Side-chain replacements in a nanobody designed against a HicB-like antitoxin

The target was a bacterial protein containing a HicB-like antitoxin domain.

Target sequence: MRYTVIIEKGKTSYGAYVPDLPGCVAVAETEEDVTTLIKEAIEFHIEMIKEEGKHIPKRKTKFLELEVA

Starting nanobody sequence: DVQLVESGGGLVQPGGSLRLSCAASGFTFSKASLGWFRQAPGKEREFIGAINAKLGLTYYAVSEKGRFTISRDNSKNTLYLQMNSLRPEDTAVYYCAAKVQNPGSDNPIDMTLYWGQGTLVTVSS

The predicted pose of the binder on its target:
Amino acid sequence: MRYTVIIEKGKTSYGAYVPDLPGCVAVAETEEDVTTLIKEAIEFHIEMIKEEGKHIPKRKTKFLELEVA
Amino acid sequence: DVQLVESGGGLVQPGGSLRLSCAASGFTFSKASLGWFRQAPGKEREFIGAINAKLGLTYYAVSEKGRFTISRDNSKNTLYLQMNSLRPEDTAVYYCAAKVQNPGSDNPIDMTLYWGQGTLVTVSS
């Protein structure tokens, strides 16, 4: 199962969130740590949705980088 | 057998504080990722925060705005949720959860999530 993760670099920390899973967020001092935490946050959210008997949201977002002048 | 038992719920006044406990057994507590969730009447279950086993770091859902603190005591196999400045909208059943590596597996992705039965917190005048 795959989800798009957005990582934002701040002055003192990194934030991560998942557009297709509202409320799924993490913050850490390094990109490596925030990546580890957001992966776990996704896993907790998926299991929470399963426990409620609901359909797991599918990935609807893509990351695209375009080069411009 | 894995067991998680929440306690410490009850009736509390707005502005008050409450400390929830989650007593764990049947797994190596210090090696599990541990989290708190809640479900208000008529609402979907909501993630509060967790302690990541690998990093030992605690992280929270943004909506808590610094009012809740997650901690653990490995010597007592107990996870805690300290709730301060309680509001009526914090009324919910609070659940703990543990991600536990499956027995006989050394594979870190071979894990099972276990849930407690919940403890009710009511914030009302």
């Amino acid at each position: 199962m795959r989800y798009t993760v957005i990582i934002e670099k701040g002055k003192t920390s990194y934030g991560a969130y998942v557009p297709d899973l509202p409320g799924c967020v993490a913050v850490a001092e390094t990109e490596e740590d925030v990546t580890t935490l957001i992966k776990e946050a996704i896993e907790f959210h998926i299991e929470m949705i399963k426990e409620e008997g609901k359909h797991i949201p599918k990935r609807k977002t893509k990351f695209l980088e375009l080069e411009v002048a | 057998d894995v067991q998680l038992v929440e306690s410490g719920g009850g009736l509390v006044q707005p502005g008050g504080s409450l400390r929830l406990s989650c007593a764990a057994s049947g797994f190596t507590f210090s090696k599990a990722s541990l989290g708190w969730f809640r479900q208000a009447p008529g609402k979907e279950r909501e993630f509060i925060g967790a302690i990541n086993a690998k990093l030992g770091l605690t992280y929270y859902a943004v909506s808590e705005k610094g009012r809740f603190t997650i901690s653990r005591d490995n010597s007592k196999n107990t996870l805690y949720l300290q709730m301060n400045s309680l509001r009526p909208e914090d009324t919910a059943v609070y659940y703990c959860a543990a991600k536990v590596q499956n027995p006989g597996s050394d594979n870190p992705i071979d894990m099972t999530l276990y849930w407690g039965q919940g403890t009710l917190v009511t914030v009302s005048s």

All structures and binding effects described here were predicted by computation, and none was measured at the bench.

Round 1 made the replacement S33N in the nanobody's CDR1 (numbering is sequential along each chain), and predicted affinity was lower than for the starting design, which served as the reference. The serine had hydrogen-bonded to E40 and rested against F44, both on a target helix. The variant could not be placed on the target with confidence, so its contacts were unknown. Asparagine can also donate a hydrogen bond, but may have been too large for the space.

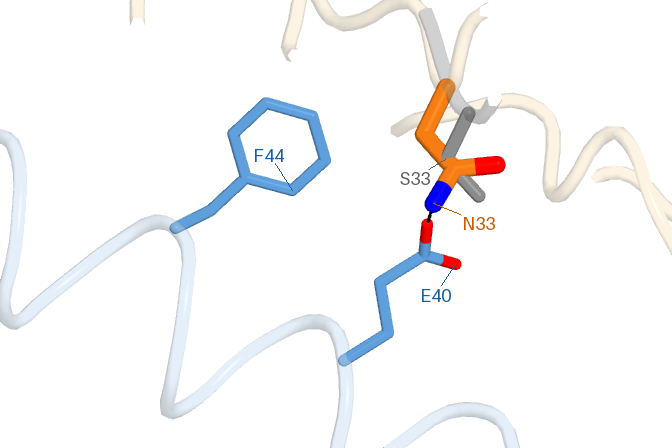
S33N beside target E40 and F44, with the old side chain in gray, the new one in orange and target residues in blue. The close-ups each come from a single predicted structure, whose polar contacts are dashed; a bond that most other predictions lack is treated as absent in the text.

In round 2, N52K in CDR2 came out behind in the prediction. The asparagine had lain against target L37 and E40, giving that glutamate another hydrogen bond. A lysine near an acidic residue looks attractive on paper, yet no reliable complex emerged. Its charge probably could not make up for losing a short, well-positioned amide.

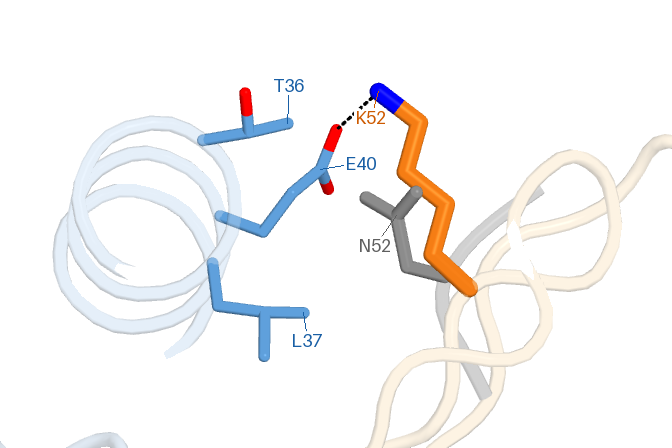
N52K with target residues T36, L37 and E40.

S33I, in round 3, was predicted to diminish binding. Isoleucine has no hydroxyl to offer target E40, and it would put a branched hydrocarbon where the small serine had met target F44. With the binding mode uncertain, the lost hydrogen bond and the added bulk were both plausible causes.

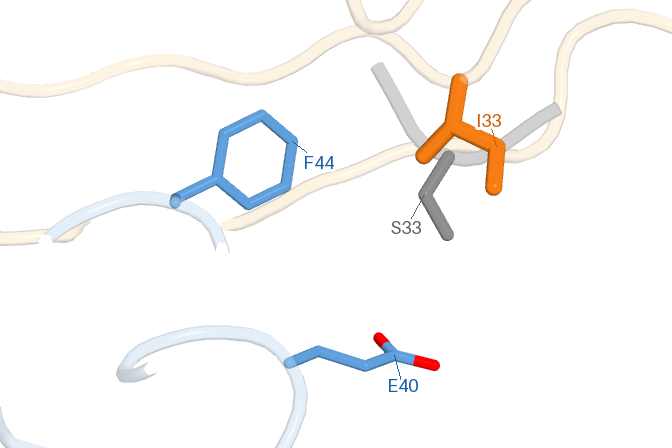
S33I with target residues E40 and F44.

Round 4 combined CDR2 and CDR3 replacements as L57P+K99L, and predicted affinity was lower. In the reference, binder L57 touched target D33 and L37, while binder K99 formed a salt bridge with target E43 and leaned on F44. Leucine cannot keep that salt bridge, and proline restricts the backbone. The variant gave no dependable structure, however, and this round alone could not divide the blame.

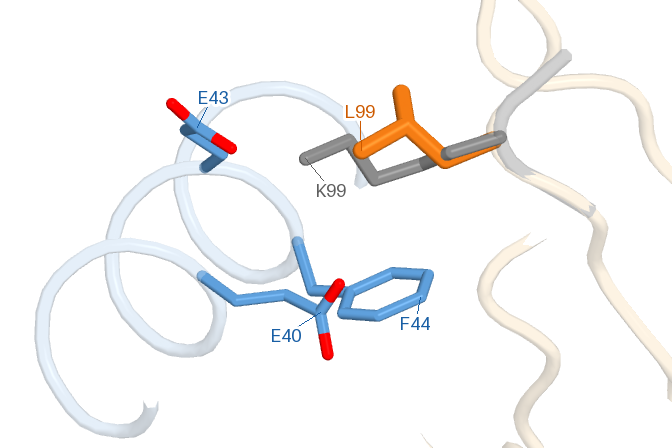
K99L with target E40, E43 and F44, the variant superimposed on the earlier design's pose.

With N52T in round 5, the design fell behind the reference in the prediction. Threonine is small and polar, but its hydroxyl sits closer to the backbone than the amide that had bonded to target E40. The model did not settle on an arrangement, so a shortfall in reach remained only a likely explanation.

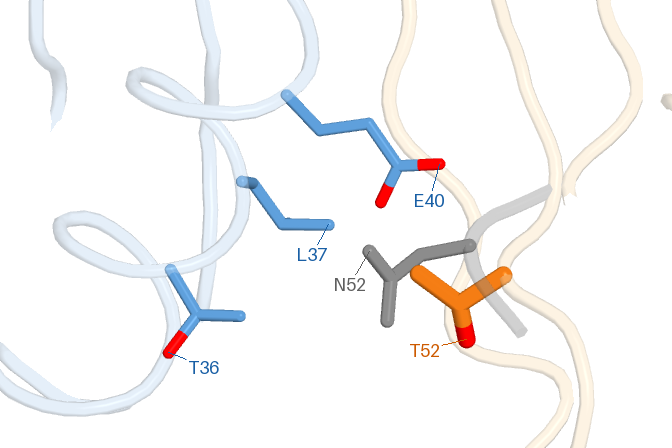
N52T alongside target T36, L37 and E40.

Round 6 tried L57K, which left predicted affinity about the same. The lysine gave up the leucine's contacts with target D33 and L37 and formed a salt bridge with target E29 instead. Packing seemed to have been traded for a charge pair of similar worth, and the reference kept its leucine.

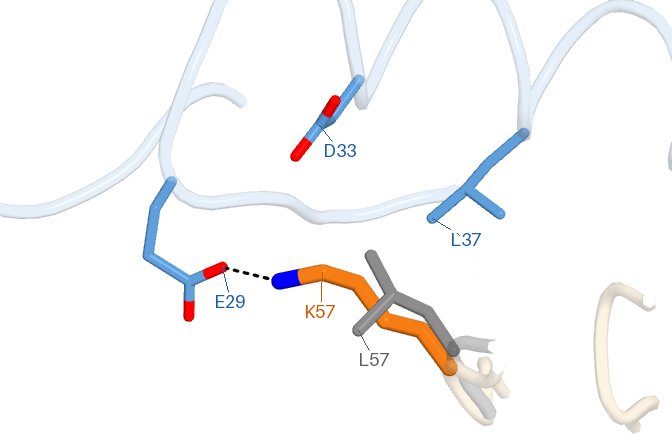
L57K with target residues E29, D33 and L37.

Predicted affinity dropped in round 7 with L55Y in CDR2. The leucine had nestled against target D33, T36 and L37, on neighboring turns of the helix. No trustworthy placement was found for the tyrosine variant, whose long, rigid ring may have fitted that patch less well than an aliphatic side chain.

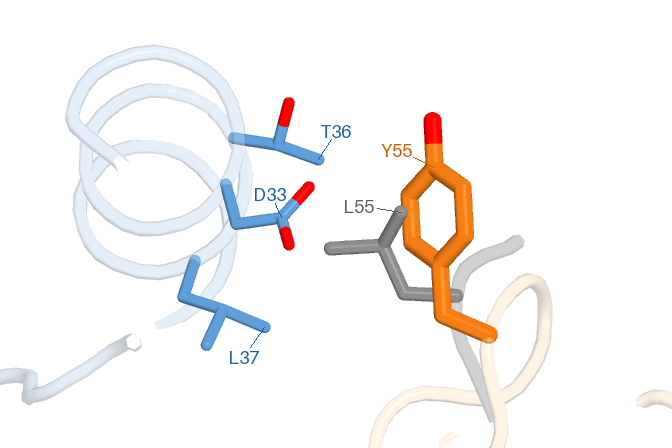
L55Y with target residues D33, T36 and L37.

Round 8 paired two CDR2 replacements, A50V+L57Y, and came out behind in the prediction. Binder A50 had touched target F44, and binder L57 had covered target D33 and L37. Both replacements added volume, so crowding was a reasonable guess, but the complex was too uncertain to show it and neither replacement was tested alone.

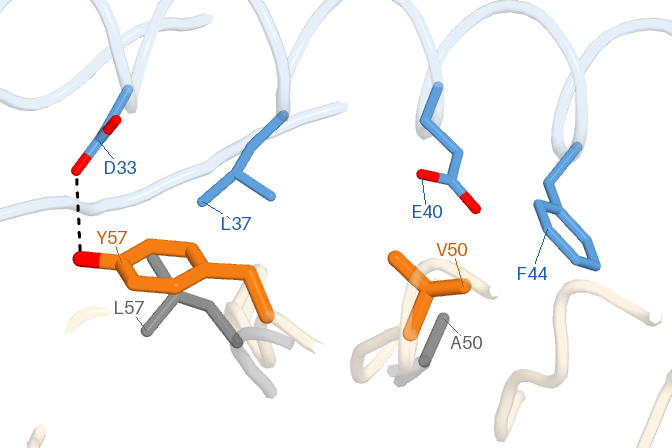
A50V+L57Y with target D33, L37, E40 and F44.

L57I, in round 9, finished roughly level with the reference in the prediction. Isoleucine held on to target L37 but lost D33, while elsewhere binder Q39 picked up a hydrogen bond to target E52. Together with the lysine result, this suggested that position 57 did not need its contact with D33. The replacement was not carried forward.

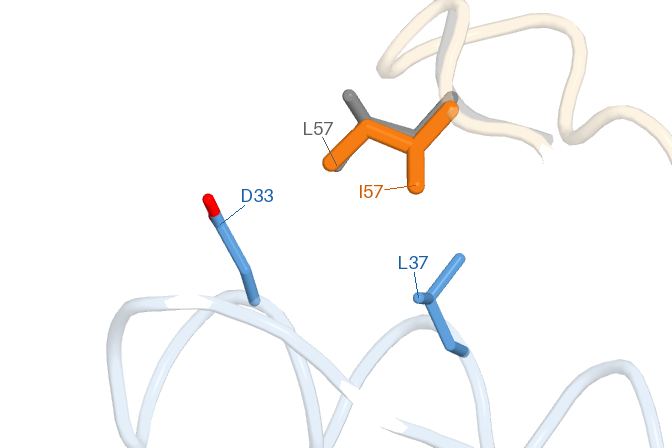
L57I beside target D33 and L37.

In round 10, S33R was predicted to diminish binding. Arginine might in principle have paired with target E40 or nearby E43, but no convincing bound structure resulted. Amide, aliphatic and positively charged side chains had now all fared worse than serine. Since all were larger, the simplest inference was that little room existed beside target E40 and F44.

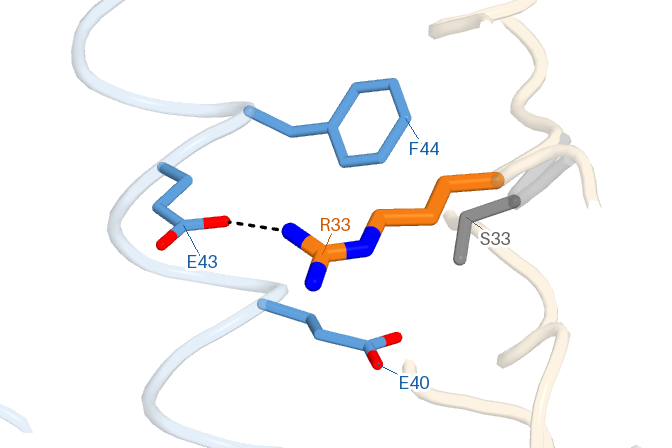
S33R with target residues E40, E43 and F44.

Round 11 tested L57P by itself, and predicted affinity was lower. The variant's contacts could not be read with confidence. Because lysine had abandoned target D33 and L37 at no evident cost, lost packing was an unlikely full explanation. More probably proline, with its constrained backbone and missing amide hydrogen, disturbed CDR2. It could also have accounted for round 4, leaving the effect of K99L unresolved.

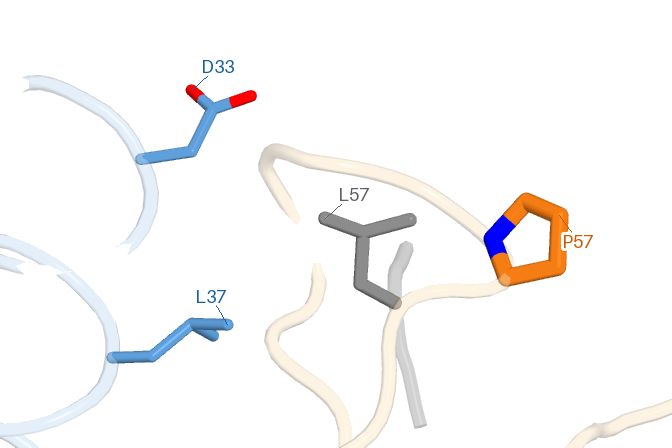
L57P beside target D33 and L37.

Y59I, another CDR2 replacement, came out behind in the prediction for round 12. The tyrosine had spread over target L37, E40 and A41 and, like binder S33 and N52, hydrogen-bonded to E40. The variant had no well-defined position on the target. Isoleucine is hydrophobic, but it presumably missed the ring's reach, the hydroxyl or both.

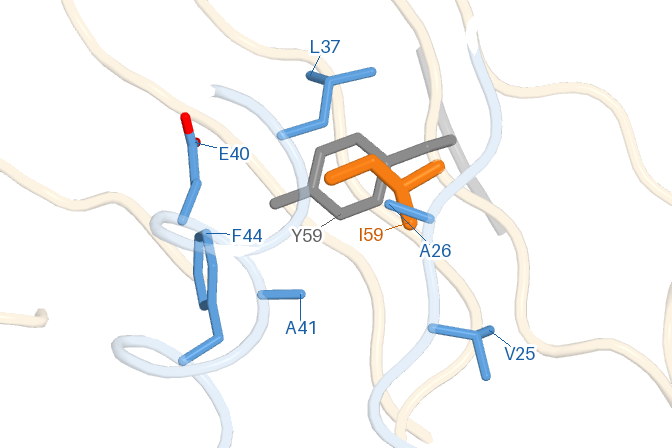
Y59I with target V25, A26, L37, E40, A41 and F44.

Round 13 brought L55D+Y59W, for which predicted affinity was lower. Aspartate would put a negative charge where leucine had touched target D33, T36 and L37, and tryptophan would remove the hydroxyl that bonded to target E40. Either could have hurt, and no credible complex was available to help separate them.

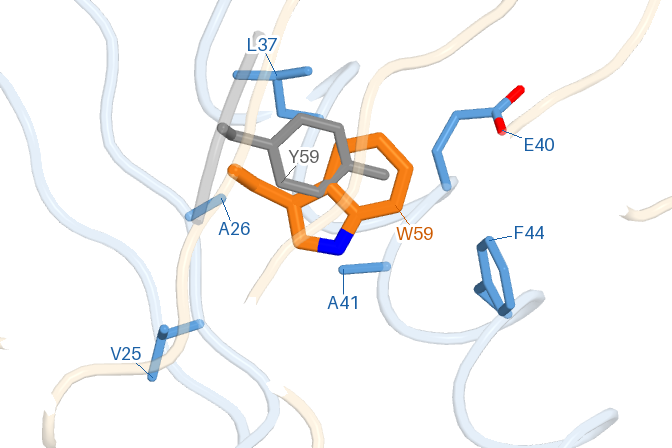
Y59W, from L55D+Y59W, with target V25, A26, L37, E40, A41 and F44.

Y59W alone, in round 14, was also predicted to diminish binding. Again the bound geometry was unresolved. With both an aliphatic side chain and a larger aromatic one falling short, position 59 appeared to need tyrosine's particular shape and its hydrogen bond to target E40. The result also meant that the previous round said little about L55D itself.

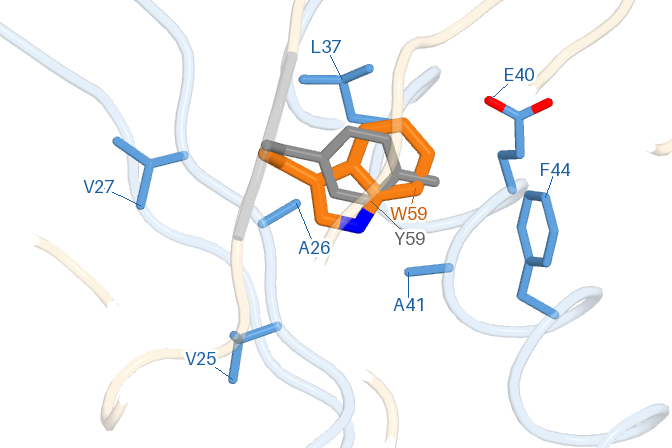
Y59W with target V25, A26, V27, L37, E40, A41 and F44.

In round 15, N52P gave a lower predicted affinity than the reference, which was still the starting design. Proline cannot donate a hydrogen bond to target E40 and may have reshaped the loop, although the model was too doubtful to show this. What lysine, threonine and proline had in common here was the absence of asparagine's side-chain amide.

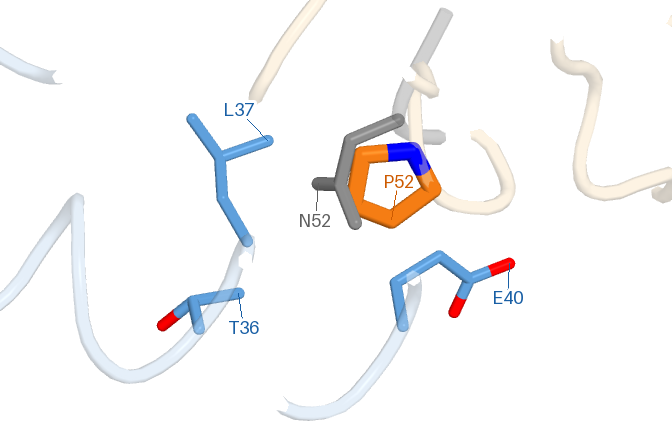
N52P alongside target T36, L37 and E40.

Round 16 made L113I in CDR3, and predicted affinity was higher. Leucine had contacted target F44 and E47, and isoleucine kept both while also reaching E43. Nearby binder residues gained contacts too: A97 with target F44, K99 with target E40 and W115 with target E47. Meanwhile binder A50 parted from target F44, and binder Y59 from target A41. Moving the branch closer to the backbone may have let CDR3 sit more snugly along the helix. This variant became the reference.

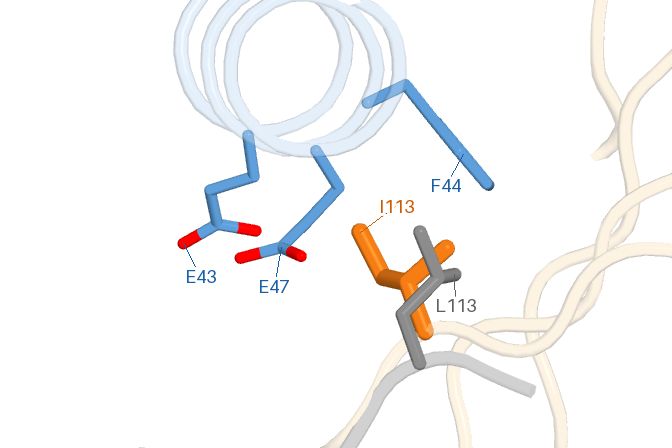
L113I with target residues E43, F44 and E47.

M111F, added to that reference in round 17, was predicted to boost binding. The methionine, also in CDR3, had made no consistent contact with the target, whereas phenylalanine lay against target E43. Binder Y59 also regained its contact with target A41. A glutamate has methylene groups behind its charge, and a rigid ring may have covered them more steadily than a flexible methionine could. The reference now carried M111F+L113I.

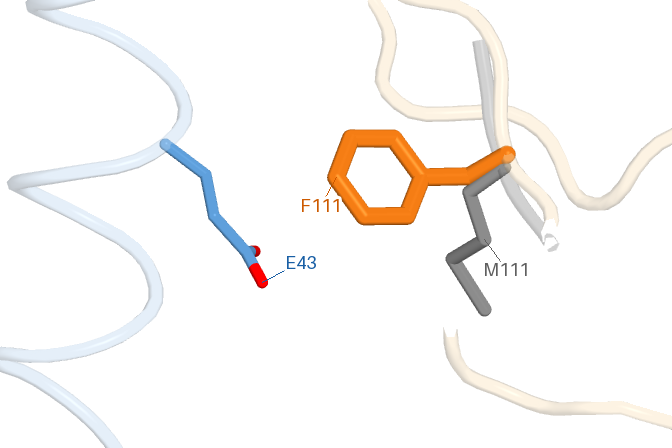
M111F beside target E43.

Round 18 introduced G35S+I113V, and the pair came out ahead in the prediction. In CDR1, glycine had only grazed target F44, and serine made fuller contact with it. In CDR3, the isoleucine was by then touching just target F44 and E47, and the smaller valine kept both. Binder Y59 again lost target A41. Serine may have filled a small gap beside F44 while valine preserved the branching near the backbone, but neither was tested separately, so the credit belonged to the pair. Both were kept.

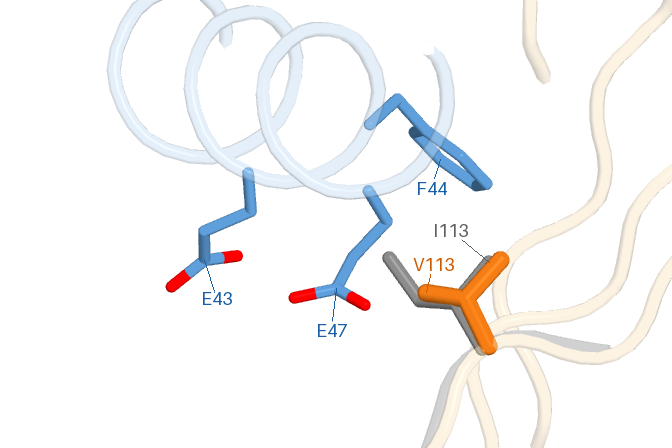
I113V, from G35S+I113V, with target E43, F44 and E47.

The best design of the series therefore differed from the start by G35S+M111F+L113V. Its predicted affinity was far higher than that of the starting design, although its interface was modelled with only moderate confidence.

Final nanobody sequence: DVQLVESGGGLVQPGGSLRLSCAASGFTFSKASLSWFRQAPGKEREFIGAINAKLGLTYYAVSEKGRFTISRDNSKNTLYLQMNSLRPEDTAVYYCAAKVQNPGSDNPIDFTVYWGQGTLVTVSS

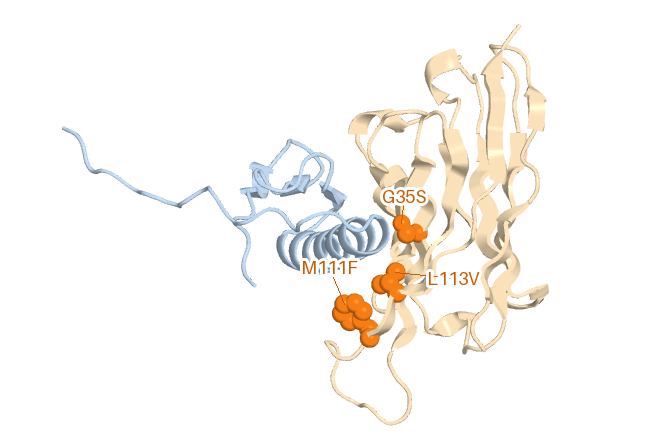
The whole final complex, with the target in pale blue, the binder in pale orange and side chains that differ from the start as orange spheres.

Taken together, the predictions favored a binder that followed the target's helical face from D33 to E52, with precise polar partners for E40 and close packing around F44. Target E40 took hydrogen bonds from binder S33, N52 and Y59, and every replacement tried at those positions lowered predicted affinity. The preferred set was a small hydroxyl side chain at 33, an amide at 52 and a phenol at 59. Beside them, leucine at binder position 55 suited target D33, T36 and L37 better than tyrosine did, while position 57 accepted leucine, isoleucine or lysine about equally.

The predicted gains came around target E43, F44 and E47. There the models favored an aromatic ring at binder position 111 and a beta-branched aliphatic residue at 113, with valine at 113 and serine at 35 the best combination tried. Binder A97 also touched target F44, and binder K99 formed salt bridges with target E40 and E43. The nanobody framework completed the modelled interface, with F37, F47 and W115 covering the target's F44, H45, M48 and E51 between them, and binder E44 and R45 pairing with target K54 and E52, respectively. None of these supporting positions was varied on its own.

The predictions argued against extra bulk at binder position 33, proline at 52 or 57, and any exchange of the side chains at 33, 52 and 59 that bonded to target E40. Even against so acidic a helix, they favored a neutral hydrogen-bond donor of the right size at 33 and 52 over a longer, positively charged one.